# Design review: a nanobody against an Imm33-like domain-containing protein

Target, an Imm33-like domain-containing protein from Bacteroidota (possibly one domain of it): MCEKIGVKPDRPTPNSIIGLAIDSLGNGVIHGLRHPSEQNTNGWYIWSGDYSEYEDFFKPVCKEHLNEYIKIDLEKYLDLPAGYRFLIDGNQYEDVWFDESLLEI

Starting nanobody: QVQLVESGGGVVQPGRSLRLSCAASGFILSYYSMGWYRQAPGKQRELVASIEESSGRTYYADSVKGRFTISRDNSKNTMYLQMNSLKPEDTAVYYCAKLPYPGGKFKPDVWGQGTQVTVSS

Structure prediction before any mutation:
Amino acid sequence: MCEKIGVKPDRPTPNSIIGLAIDSLGNGVIHGLRHPSEQNTNGWYIWSGDYSEYEDFFKPVCKEHLNEYIKIDLEKYLDLPAGYRFLIDGNQYEDVWFDESLLEI
Amino acid sequence: QVQLVESGGGVVQPGRSLRLSCAASGFILSYYSMGWYRQAPGKQRELVASIEESSGRTYYADSVKGRFTISRDNSKNTMYLQMNSLKPEDTAVYYCAKLPYPGGKFKPDVWGQGTQVTVSS
Repeated sequence: MCEKIGVKPDRPTPNSIIGLAIDSLGNGVIHGLRHPSEQNTNGWYIWSGDYSEYEDFFKPVCKEHLNEYIKIDLEKYLDLPAGYRFLIDGNQYEDVWFDESLLEI
Repeated sequence: QVQLVESGGGVVQPGRSLRLSCAASGFILSYYSMGWYRQAPGKQRELVASIEESSGRTYYADSVKGRFTISRDNSKNTMYLQMNSLKPEDTAVYYCAKLPYPGGKFKPDVWGQGTQVTVSS
């Protein structure tokens, strides 16, 4: 993905933390967005369907264990640097874009 | 390309109705949270209504609740704003937008060109 859109990859380490909305999985299309990383996090937040503001919506999940929850291979998207979002339907539909507001947390 | 095209604006008397349309191309509208914004002369652009991608849950600004209805027709890749009981303060350019976050929290990244609505006696 990074090569296709011409950006420098920022590969997360296997033990880095993703925010995963585990209870949302299966509710719709899969979203990801990346904030600047903090401590052990890689900045990724992943959910399916509608977004929720509840504090416990996202759960911490190690990047290396992500495939236990999502069977779709997300590796090509997870290299995208902070500020990027993706949306996929688990088929052929894919949308990747930059949102500068993600950098201003 | 990704494109949004608004239509259905016009000049109407107070108390009348208009239905705005927003035709989307280059993306599947129902995969995104979508919204209607408006900008009156000398005012900032404000969110009027939004619809969430999966649940279809809607939000309305207090100034339009009970009068405006957002909807979509996924087979036509089109979103609508039904505006009933129009008031002079509804006069604005109306824009449809693809929302960067579900629920309309942040400034949209894709806008239409806008359609003028004028409510005057």

The site mixes nonpolar target residues, such as V29, L87 and Y93, with the acids D50, D89 and D95. The binder's CDR1 lies against target L87 and Y93, CDR2 meets the loop carrying target G49 and D50, and CDR3 reaches target Y51, R85 and D95. Numbering is sequential along each chain and follows no antibody scheme.

Every structure and outcome here is computed, and none is measured. Each candidate is compared with the baseline, the best design so far.

## 1. Positions 31 and 102

Swapping Y to H at position 31 in CDR1 and P to L at position 102 in CDR3 is predicted to be deleterious. In the baseline, binder Y31 rests against target V29, L87, D89 and Y93 and hydrogen bonds to D89, while binder P102 touches target Y51. The candidate cannot be placed reliably, and the swaps' effects are not separable here.

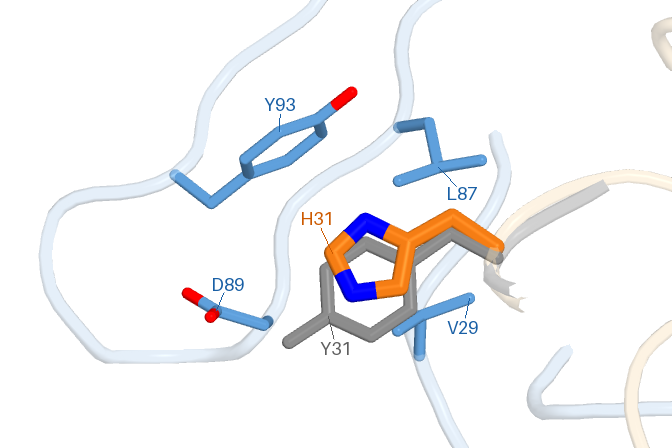
Y to H at position 31, overlaid on the baseline pose, with the old side chain gray, the new one orange and target V29, L87, D89 and Y93 blue. These views use one predicted model apiece and draw its polar contacts as dashes; the discussion ignores those that don't recur across predictions.

## 2. Positions 31 and 52

With Y to N at position 31 and E to D at position 52 in CDR2, predicted affinity decreases. Binder E52 lies against target D50, close to a like charge, and aspartate shortens the side chain without removing that charge. Asparagine gives up the ring of binder Y31. Either change could matter, and no dependable pose shows which.

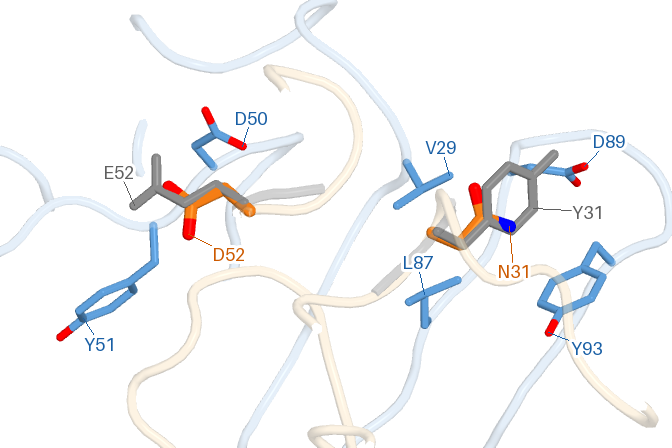
Y to N at position 31 and E to D at position 52, overlaid on the baseline pose near target V29, D50, L87, D89 and Y93.

## 3. Position 31

On its own, Y to H at position 31 is expected to hurt. The pose is uncertain, but the smaller, more polar histidine probably cannot both cover target V29 and L87 and reach D89. This swap could account for the first candidate's loss without any effect from position 102.

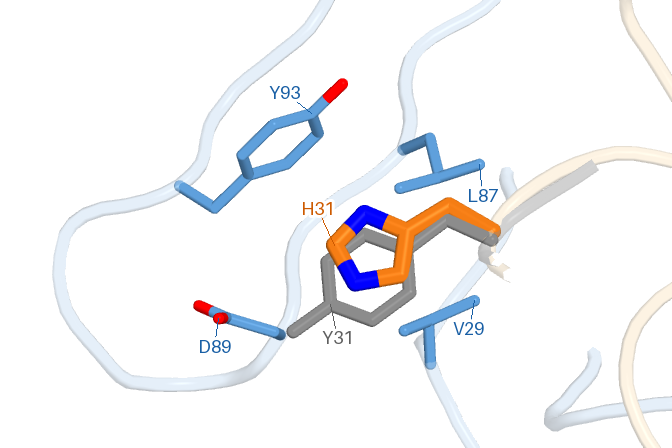
Y to H at position 31, overlaid on the baseline pose among target V29, L87, D89 and Y93.

## 4. Position 105

Swapping K to R at position 105 in CDR3 is predicted to be neutral. Binder K105 forms a salt bridge with target E53, whereas arginine finds no lasting partner despite keeping the charge. Elsewhere, the binder's own E53 stops packing against target H31. Neither loss appears costly, and the baseline stays.

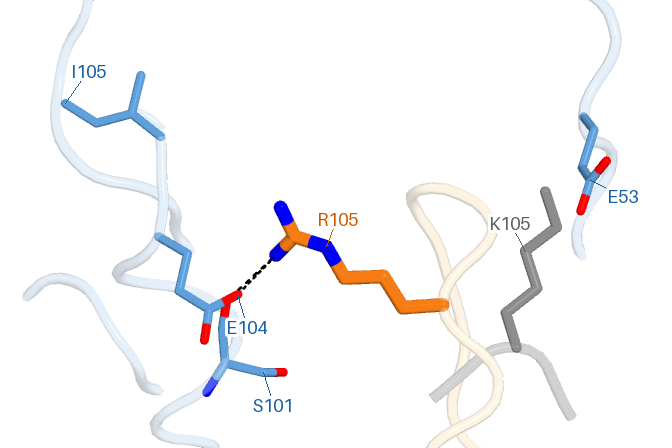
K to R at position 105, with target E53, S101, E104 and I105.

## 5. Position 105

Predicted affinity is about unchanged by K to H at position 105. Histidine also loses the salt bridge to target E53 and makes no consistent contact in its place. The bridge seems dispensable, as is common for charge pairs that compete with water. The starting design remains the baseline.

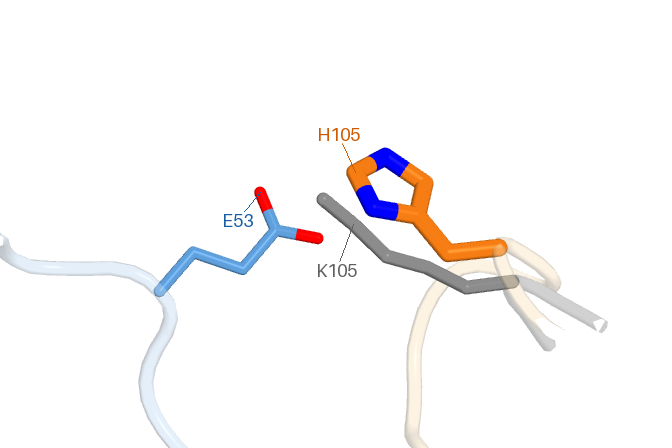
K to H at position 105, with target E53.

## 6. Positions 52 and 55

The candidate with E to Y at position 52 and S to R at position 55, both in CDR2, is predicted to bind worse. Binder S55 hydrogen bonds to target D50 through both backbone and side chain. Removing an acid and adding a base near D50 looks attractive by charge, yet no reliable pose emerges. One or both larger side chains may disturb the close fit.

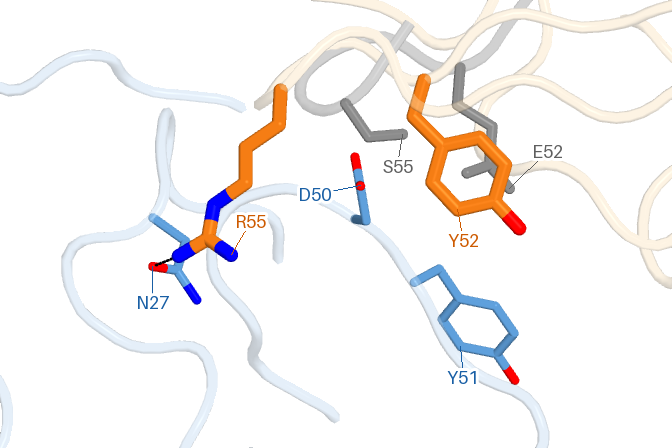
E to Y at position 52 and S to R at position 55, with target N27, D50 and Y51.

## 7. Positions 54 and 109

Together, S to Y at position 54 in CDR2 and D to L at position 109 in CDR3 are predicted to be beneficial. Binder Y54 trades serine's hydrogen bond to the target N27 backbone for packing against N27 and G28, keeping the contact with G49 and the backbone bond to D50. Binder D109 only grazes target W97, while leucine settles against it, a natural pairing of nonpolar side chain and aromatic ring. This candidate alone cannot divide the credit, and both swaps enter the baseline.

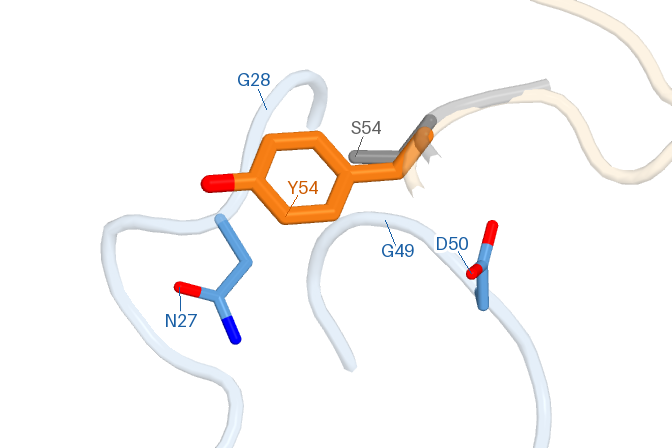
S to Y at position 54, with target N27, G28, G49 and D50.

## 8. Position 55

Predicted affinity decreases sharply with S to G at position 55. Glycine removes the hydroxyl that bonds to target D50 and makes the backbone more flexible. The candidate has no trustworthy pose, but the result suggests that serine helps secure CDR2 on this aspartate.

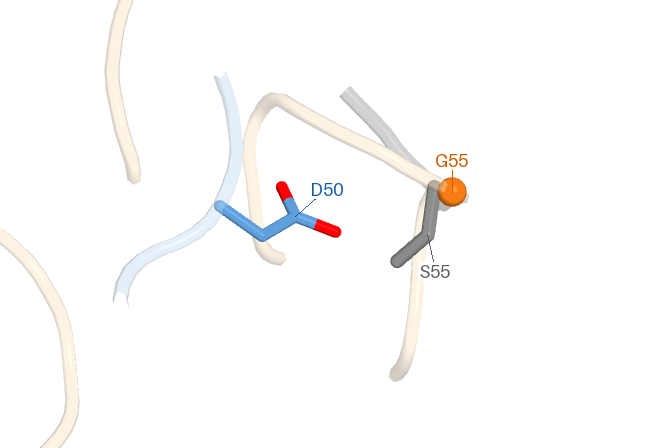
S to G at position 55, overlaid on the baseline pose beside target D50.

## 9. Position 54

Reverting Y to S at position 54 is expected to make little difference. Serine regains its hydrogen bond to the target N27 backbone and gives up packing against N27 and G28, apparently an even trade. Since this candidate retains binder L109, the leucine is the likelier source of the gain in candidate 7. The baseline keeps Y54.

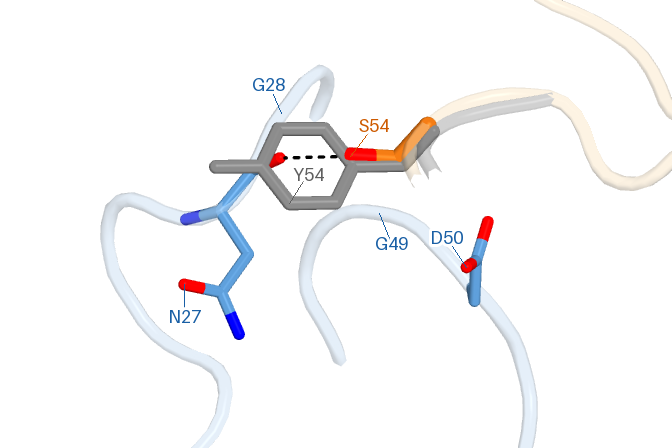
Y to S at position 54, with target N27, G28, G49 and D50.

## 10. Position 31

Swapping Y to N at position 31, now alone, is predicted to be strongly deleterious. Its new contacts cannot be assigned with confidence. A short amide probably replaces neither the ring's packing against target V29, L87 and Y93 nor the hydroxyl's reach to D89.

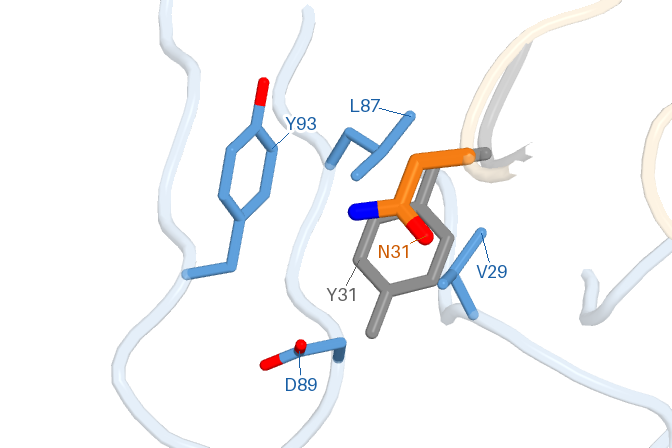
Y to N at position 31, with target V29, L87, D89 and Y93.

## 11. Position 101

With Y to V at position 101 in CDR3, the candidate is predicted to bind about as well as the baseline. Binder Y101 at this stage leans on target Y51, and valine contacts both W47 and Y51. A smaller nonpolar group seems adequate beside these rings, but the swap is not carried forward.

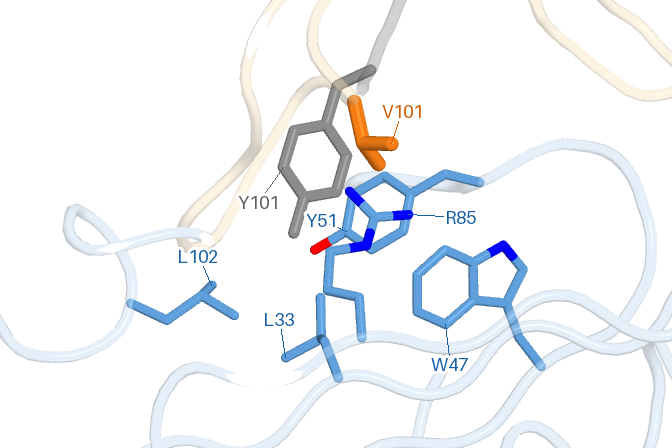
Y to V at position 101, with target L33, W47, Y51, R85 and L102.

## 12. Positions 54 and 55

Combining Y to S at position 54 with S to D at position 55 is expected to hurt badly. The first swap is neutral alone, which points to the second. The pose is unresolved, but aspartate would replace a hydrogen bond donor with a negative charge beside target D50, probably turning attraction into repulsion.

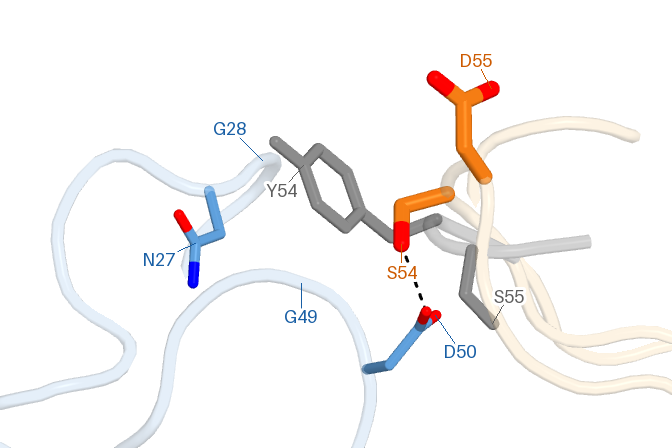
Y to S at position 54 and S to D at position 55, with target N27, G28, G49 and D50.

## 13. Position 31

A large decrease in predicted affinity follows Y to L at position 31. Leucine could suit target V29 and L87, but it has no flat ring and no hydroxyl for D89, and no convincing pose results. Taken with histidine and asparagine, this suggests that the site needs tyrosine's combination of shape, length and hydrogen bonding.

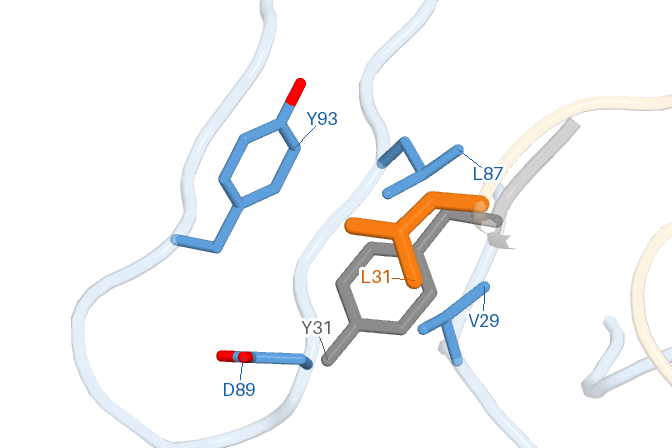
Y to L at position 31, with target V29, L87, D89 and Y93.

## 14. Position 53

Swapping E to S at position 53 in CDR2 is predicted to be deleterious. Binder E53 hydrogen bonds to target H31 and lies against both it and target G49. Serine is probably too short to do the same, though the candidate's placement is too uncertain to confirm this.

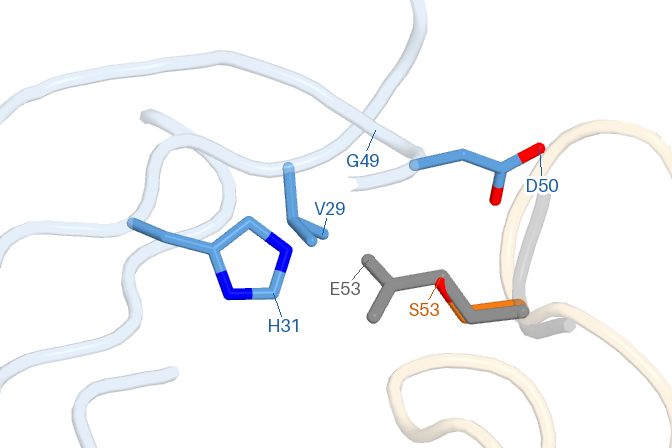
E to S at position 53, with target V29, H31, G49 and D50.

## 15. Position 100

Predicted affinity increases with P to A at position 100 in CDR3. Local contacts explain little: proline only brushes target R85, and alanine only brushes R85 and W97. Elsewhere, binder K107 gains a salt bridge to target D99, so removing proline's constraint may let the loop settle differently. A100 joins the baseline.

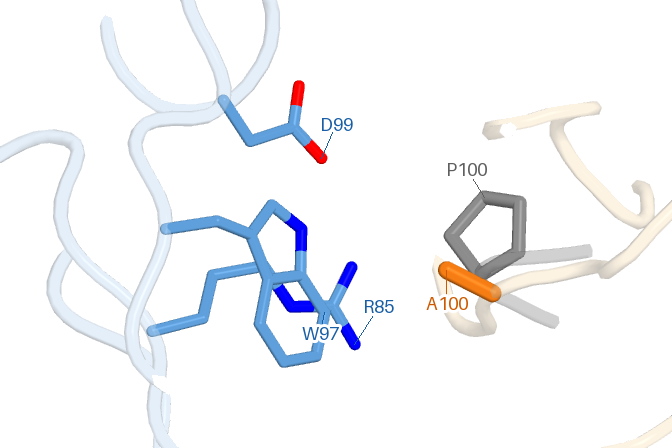
P to A at position 100, with target R85, W97 and D99.

## 16. Positions 54 and 109

The candidate with Y to D at position 54 and L to D at position 109 is predicted to bind worse. Binder D54 still meets target N27 and G49 and keeps its backbone bond to D50, but it loses G28 and brings a like charge near D50. Binder D109 all but loses contact with target W97. Repulsion, lost packing or both may be responsible.

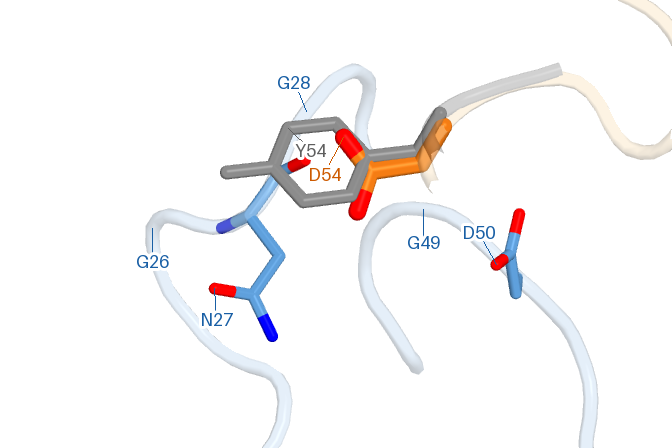
Y to D at position 54, with target G26, N27, G28, G49 and D50.

## 17. Position 101

Swapping Y to T at position 101 is predicted to be neutral. In this baseline, binder Y101 contacts target Y51 and E53, hydrogen bonds to that glutamate, and bonds through its backbone to target R85. Threonine keeps only the backbone bond, suggesting that the side chain contributes little. The baseline keeps Y101.

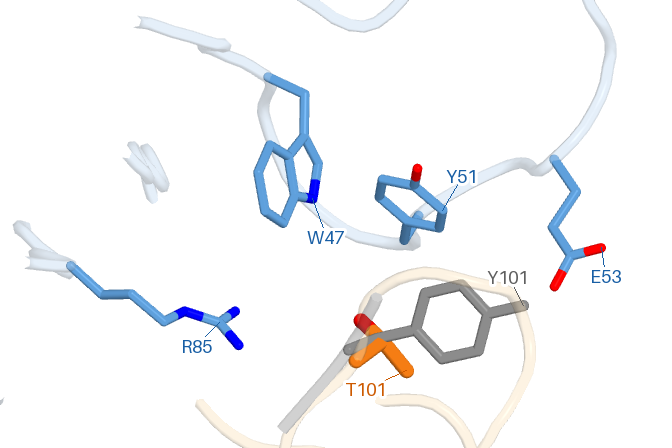
Y to T at position 101, with target W47, Y51, E53 and R85.

## 18. Position 102

Changing P to G at position 102 is expected to help. Proline sits against target L33 and Y51, while glycine merely skims L33, R85 and D99, so direct contact does not explain the gain. In CDR2, binder E53 gains packing against target H31 and a backbone hydrogen bond to target D50. A more flexible CDR3 may let that neighboring loop seat better. G102 is carried forward.

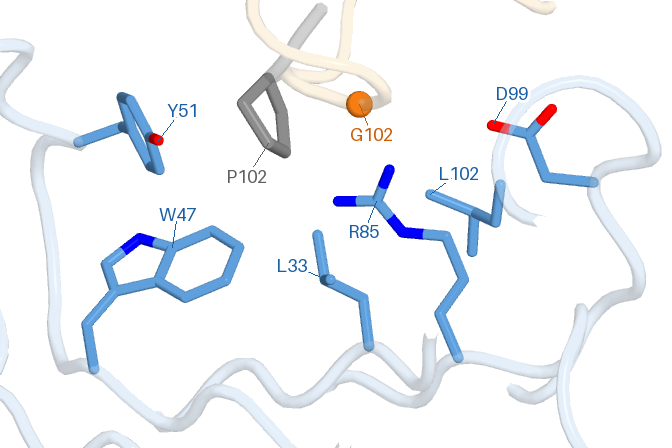
P to G at position 102, with target L33, W47, Y51, R85, D99 and L102.

## The final design

The best design overall: QVQLVESGGGVVQPGRSLRLSCAASGFILSYYSMGWYRQAPGKQRELVASIEEYSGRTYYADSVKGRFTISRDNSKNTMYLQMNSLKPEDTAVYYCAKLAYGGGKFKPLVWGQGTQVTVSS

It carries S to Y at position 54, P to A at position 100, P to G at position 102 and D to L at position 109. It is predicted to bind far better than the start, with moderate confidence in the modelled interface.

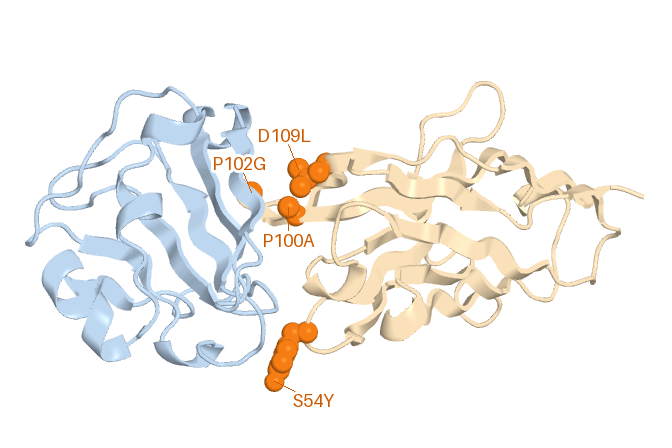
The final complex, with the target pale blue, the binder pale orange and the side chains that differ from the start as orange spheres.

## What this target wants

In CDR1, the predictions favor tyrosine at binder position 31, covering target V29, L87 and Y93 and bonding to D89. Histidine, asparagine and leucine are all expected to hurt there. Binder I28, Y32 and K98 also engage target Y93 or D95, but no swap tests them.

In CDR2, they favor glutamate at position 53 to reach target H31, and serine's small hydroxyl at position 55 for target D50. Position 54 accepts serine or tyrosine. Glycine at position 55 is disfavored, as are the paired swaps that add an acid or two bulky side chains near target D50.

In CDR3, they favor nonpolar leucine at position 109 against target W97, with alanine at position 100 and glycine at position 102 in place of proline. Binder positions 101 and 105 tolerate the swaps tried, so their side-chain contacts appear to matter little to predicted affinity.